The target was a probable molybdenum cofactor guanylyltransferase from Acidobacteriota. Its site combined a largely nonpolar helical surface with neighbouring loops and several charged side chains.

Target sequence: MWTGAILTGGKASRFGGQDKGTLVVEGRTILERQLSELSRIASETLIVGGGTPRDGVRLVSDIVPGRGPLGGLHAALTEAAFEVVVVVACDMPYVSAPWLAHLAALSQEADAVVPLTERGYHPLCAAYTRACLLPIAGRLAQGRLKMMDALADFKVRVVAADEIERFGDHHRLLANVNTPAELGGLALESHEL

The starting design was a minibinder of 63 residues: MPITEERLERQPRRFRRELRELFDALKGADPELAYRVFLATARRLFRGDPRAFERFRREIERQ

Modelled complex:
């Protein structure tokens, strides 16, 4: 049994004053896409950092506000009903249920399961276990808020690009959309035959 | 910080290990921030017994 968590990032992640999850990508909002995929694999889904109420989804605020994505991850791990939390940043339109399930299933091997590609680590499309909670709490209290640095505190199972490719194009699966220009660029890349 | 090792030892045995681990993880941090993070995180550590968490929280806040 797994918890899904969508991290909105509060004010810092807002797109022109709007929640990034409300951007429409190929006919559906990013949030709608993510909820659809997570509902196939998770027993509950949290939206962390704010949002609009939705049936079957629990809204969670950062418990220690103003602490960036690490604060959101802390809130997700604290509020989750289950030991394994699959985390997705709110600006990732093309995550898929099979891919996210793979991350969650690998958590039996480690404290956290994190993709690594040519763009680096992707800690906000990853699985975390309850074992991550206390080290993260320590970092929050010490003001050491960099997500990448926190990975050193855990046993991490790295998922390399070739493993990700079993589920589709890793550039697409891990794509982030932050601006209208990036959305247009992403659509152009999708024109390939 | 109102959280002390003595106060942790008064908690039900099933919670003591994780509460102590949390306390240790927060050593050296700013006392006010450490208190806020401890309290926020401890709620998870009592999730099987929310009455125990509320009793613990009230004891801390009375200091």
């Amino acid at each position: 049994m797994w918890t899904g968590a969508i991290l909105t990032g509060g004010k810092a992640s807002r797109f022109g004053g709007q929640d990034k999850g409300t951007l429409v990508v190929e006919g559906r909002t990013i949030l709608e896409r993510q909820l659809s995929e997570l509902s196939r694999i998770a027993s509950e889904t949290l939206i962390v950092g704010g949002g609009t109420p939705r049936d079957g989804v629990r809204l969670v605020s950062d418990i220690v506000p103003g602490r960036g994505p690490l604060g959101g991850l802390h809130a997700a791990l604290t509020e989750a009903a289950f030991e394994v939390v699959v985390v997705v940043a709110c600006d990732m339109p093309y995550v898929s249920a099979p891919w996210l399930a793979h991350l969650a299933a690998l958590s039996q091997e480690a404290d956290a399961v994190v993709p690594l590609t040519e763009r680096g680590y992707h800690p906000l499309c990853a699985a975390y276990t309850r074992a991550c909670l206390l080290p993260i709490a320590g970092r929050l209290a010490q003001g050491r808020l960099k997500m990448m640095d926190a990975l050193a505190d855990f046993k991490v199972r790295v998922v390399a690009a070739d493993e990700i490719e079993r589920f589709g194009d890793h550039h697409r699966l891990l794509a982030n959309v932050n601006t209208p220009a990036e959305l247009g660029g992403l659509a152009l890349e999708s024109h390939e035959l | 910080m109102p959280i002390t090792e003595e106060r942790l030892e008064r908690q039900p045995r099933r919670f003591r290990r994780e509460l102590r681990e949390l306390f240790d993880a927060l050593k050296g941090a700013d006392p006010e921030l450490a208190y806020r993070v401890f309290l926020a995180t401890a709620r998870r550590l009592f999730r099987g017994d929310p009455r125990a968490f509320e009793r613990f929280r009230r004891e801390i806040e009375r200091q």

Binder helix 2 lay against target L134 and A141, while helix 3 reached across target I63, V64, H74, L133 and A137. All structures were computer models, and the effects on binding were predicted by scoring them rather than measured.

The first variant carried L33F, in helix 3, where the leucine rested against target R67 and A141. It scored below the starting design. The binder could no longer be placed reliably, perhaps because the aromatic ring was too large for the space.

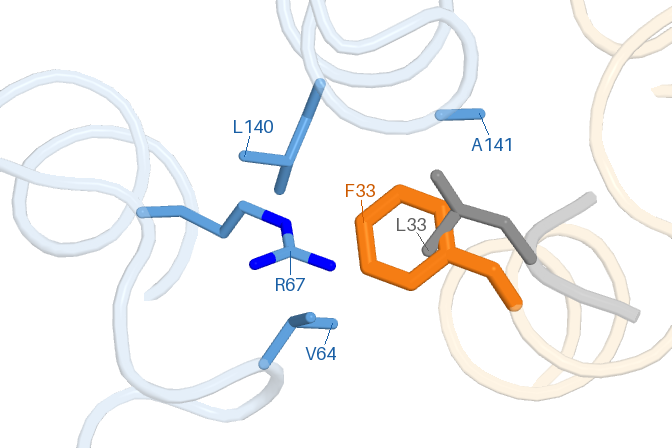
L33F is shown with the old side chain in gray, the new one in orange, and target V64, R67, L140 and A141 in blue. These views use one predicted model apiece and draw its polar contacts as dashes; the text goes by what most predictions agree on, which may be fewer bonds.

Farther along helix 3, L45Q replaced a leucine that only grazed target R130. Predicted affinity decreased, and no dependable binding arrangement emerged. So marginal a contact did not explain the loss, although the leucine may have supported the binder's own fold.

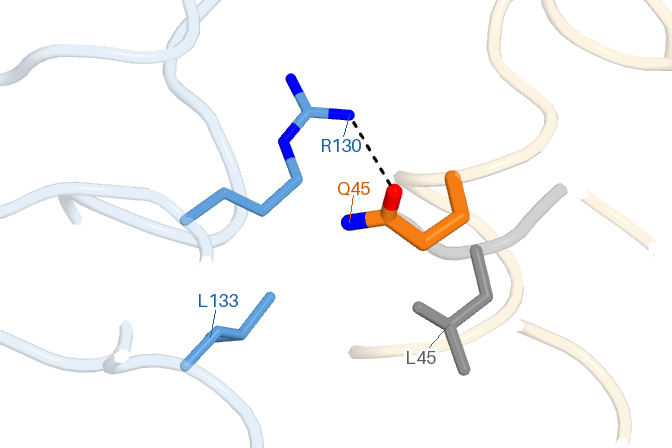
L45Q is shown with target R130 and L133.

In helix 2, L26A shortened a side chain that lay against target A141. This variant came out behind the starting design in the prediction. Its position on the target was uncertain; alanine probably supplied too little nonpolar surface.

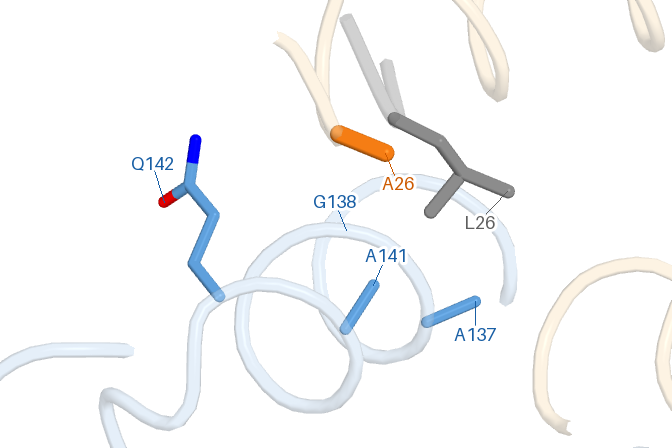
L26A appears beside target A137, G138, A141 and Q142.

R43D reversed the charge of a helix 3 residue that formed a salt bridge with target E79. The change was predicted to be damaging. No convincing complex was obtained, plausibly because an attraction had become a repulsion between carboxylates.

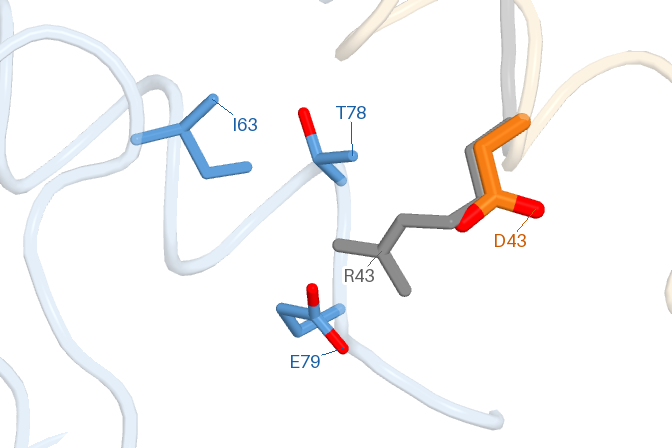
R43D is drawn with target I63, T78 and E79.

L26Y put an aromatic ring in place of the helix 2 leucine next to target A141. By the score, it was inferior to the starting design. The model gave no trustworthy placement, and the comparison with alanine suggested that this position could be overfilled as well as underfilled.

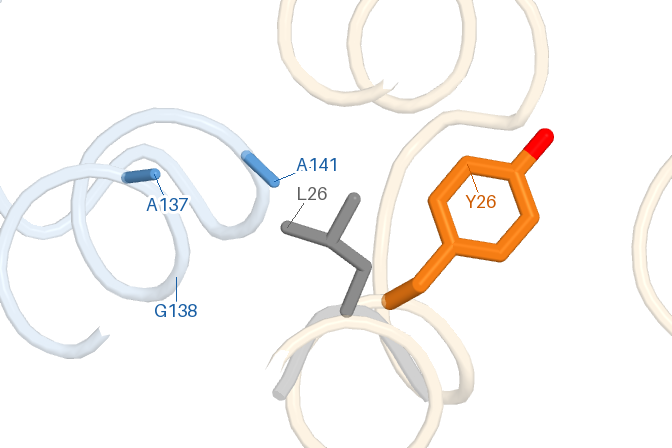
L26Y is shown near target A137, G138 and A141.

R44F replaced a helix 3 arginine that hydrogen-bonded to the backbone of target L77, touched T78 and L133, and formed a salt bridge with E83, while lying near the like charge of target R130. The variant scored below the starting design, and its binding geometry was unresolved. Losing the polar interactions probably outweighed any relief from repulsion.

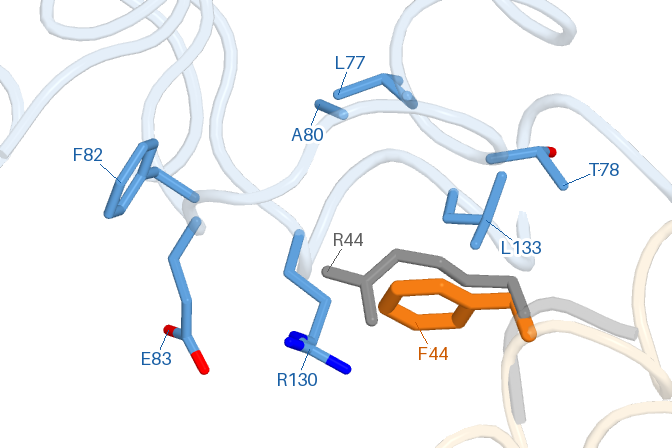
R44F appears among target L77, T78, A80, F82, E83, R130 and L133.

A25L enlarged a helix 2 residue that had only slight contact with target L134, G138 and Q142. Predicted affinity increased greatly, making this the best design so far. The leucine settled against target L134 and made a backbone hydrogen bond with target Q142. Binder E18 and E21 also gained contact with target L134, and binder K27 gained a backbone hydrogen bond with target Q142. The larger nonpolar side chain probably filled a gap and seated the whole helix more closely.

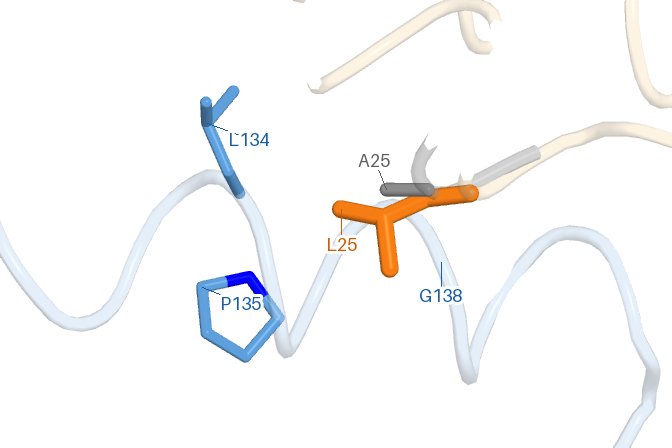
A25L is shown with target L134, P135 and G138.

With A25L retained, R57K exchanged one positive residue for another in helix 4, where the arginine had no persistent target contact. The variant scored about level with the best design so far. Lysine likewise stayed clear of the interface. The backbone hydrogen bond between binder K27 and target Q142 disappeared, apparently at little cost.

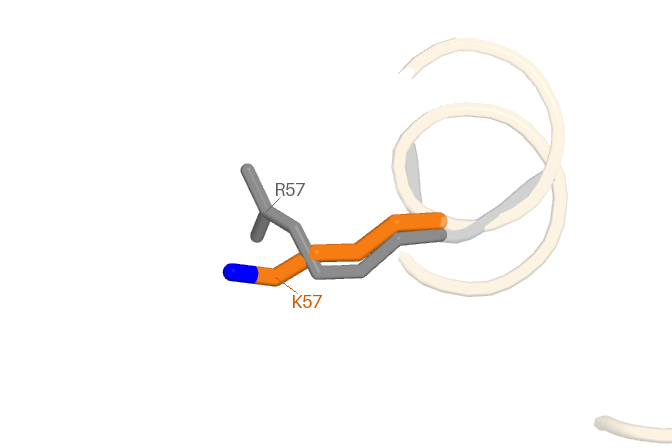
R57K is shown with no target residue close enough to be drawn.

L26I altered the branching of a helix 2 leucine that, in the A25L design, only brushed target A137, G138, A141 and Q142. It came out ahead in the prediction and was kept. Isoleucine made firmer contact with target A141. Elsewhere, binder V37 met target L140 and binder R47 hydrogen-bonded to the backbone of target T78, although binder K27 lost its bond to target Q142. A medium-sized aliphatic residue seemed to fit best, with the caveat that alanine and tyrosine had been tested without A25L.

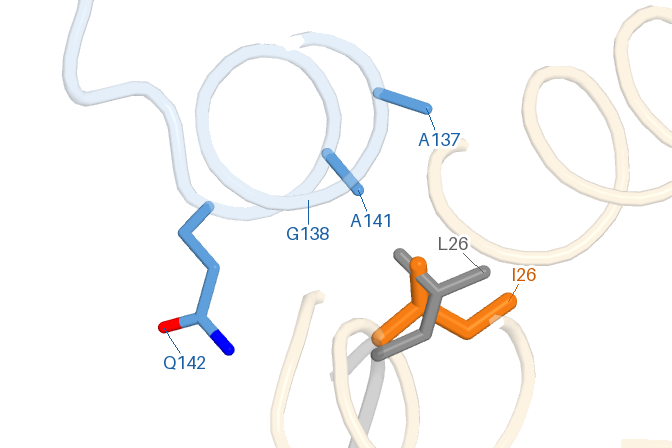
L26I is drawn beside target A137, G138, A141 and Q142.

In the A25L/L26I background, E18D shortened a helix 2 residue that formed a salt bridge with target R130 and touched target L134. The change was predicted to be tolerated, without a clear gain, and was not kept. Aspartate preserved both interactions, although binder L33 lost contact with target V64. Either acidic side chain appeared able to reach the arginine.

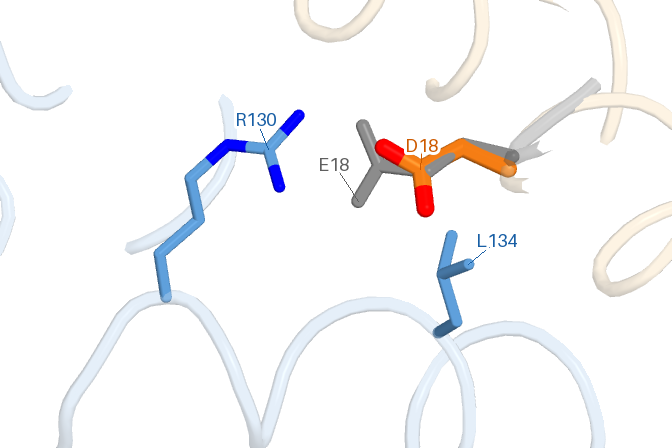
E18D is shown with target R130 and L134.

T41D introduced a charge in helix 3, where threonine hydrogen-bonded to target H74 and lay against target L133 and A137. The variant scored far below the best design so far, and no reliable complex was modelled. A carboxylate is costly to remove from water, so aspartate probably suited these partly nonpolar surroundings much less than threonine, with its hydroxyl and methyl groups.

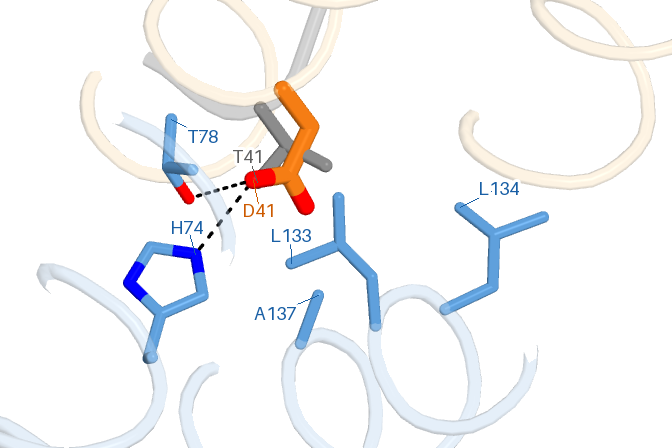
T41D appears among target H74, T78, L133, L134 and A137.

R36T replaced a helix 3 arginine that at this stage only skimmed target I63 and V64. Predicted affinity was essentially unchanged, and arginine was retained. Threonine made similarly faint contacts, while binder L33 lost its contact with target V64. The long, charged side chain seemed to contribute little in this background.

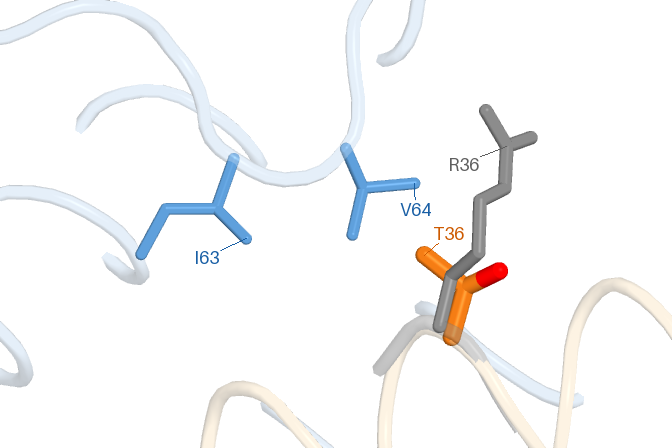
R36T is drawn with target I63 and V64.

L33I reshaped the helix 3 leucine that now rested against target V64 and A141. The variant was superior by the score, so A25L/L26I/L33I became the best design so far. Isoleucine kept both contacts and added target R67, and binder K27 regained its backbone hydrogen bond with target Q142. Together with the earlier phenylalanine result, this suggested that the position benefited from a different shape rather than more bulk.

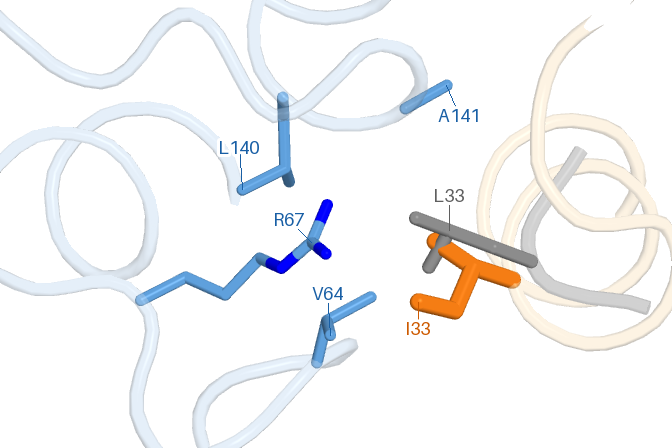
L33I is shown beside target V64, R67, L140 and A141.

K27A trimmed a residue in the loop after helix 2 that shared a backbone hydrogen bond with target Q142. It came out neither ahead nor behind in the prediction and was not carried forward. Alanine kept the bond, consistent with an interaction that did not need the lysine side chain.

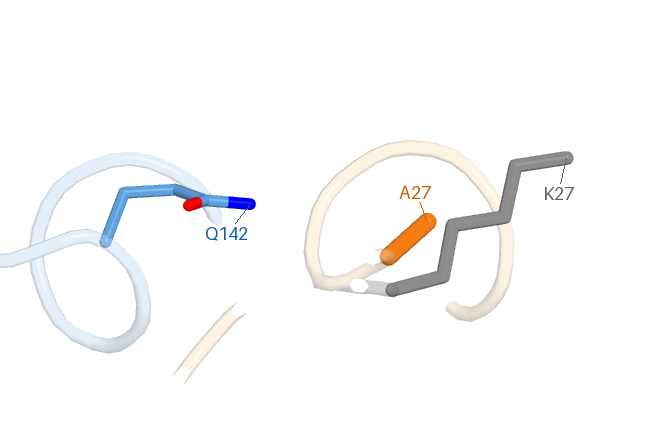
K27A appears with target Q142.

L22A cut back a helix 2 leucine that sat against target L134. Predicted affinity decreased sharply relative to the best design so far. Alanine scarcely reached that residue, binder E18 and E21 lost their contacts with it, and binder K27 lost its bond to target Q142. New hydrogen bonds from binder R44 to the backbone of target T78 and A80 did not compensate. The leucine probably anchored this stretch of helix.

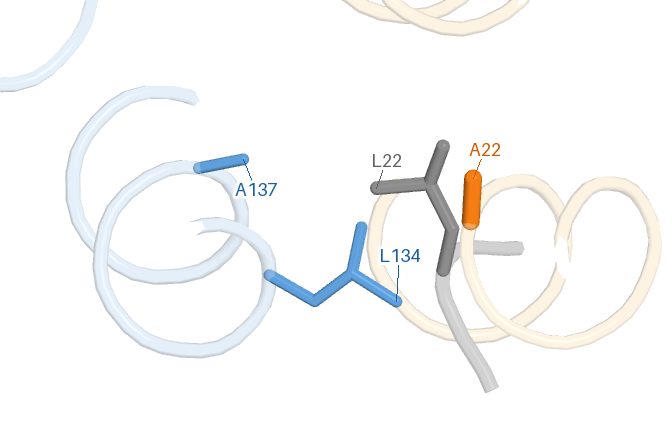
L22A is drawn with target L134 and A137.

The best design overall was A25L/L26I/L33I, which scored far above the starting design and had a confidently predicted interface.

Final sequence: MPITEERLERQPRRFRRELRELFDLIKGADPEIAYRVFLATARRLFRGDPRAFERFRREIERQ

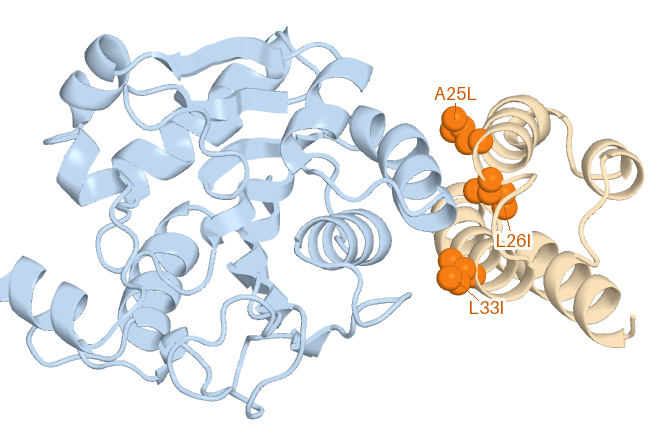
The whole complex is shown with the target in pale blue, the binder in pale orange, and the side chains changed by A25L/L26I/L33I as orange spheres.

For this target, the predictions favored close aliphatic packing in two places: binder leucines 22 and 25 around target L134, and binder isoleucines 26 and 33 around target A141, with binder V37 alongside. They also favored keeping the polar partners: threonine at binder position 41 for target H74, arginines at 43 and 44 for target E79 and E83, and either acidic residue at 18 for target R130. Binder positions 27, 36 and 57 accepted the substitutions tried. The binder changes to avoid, according to the predictions, were alanine at 22 or 26, aromatic rings at 26, 33 or 44, aspartate at 41 or 43, and glutamine at 45.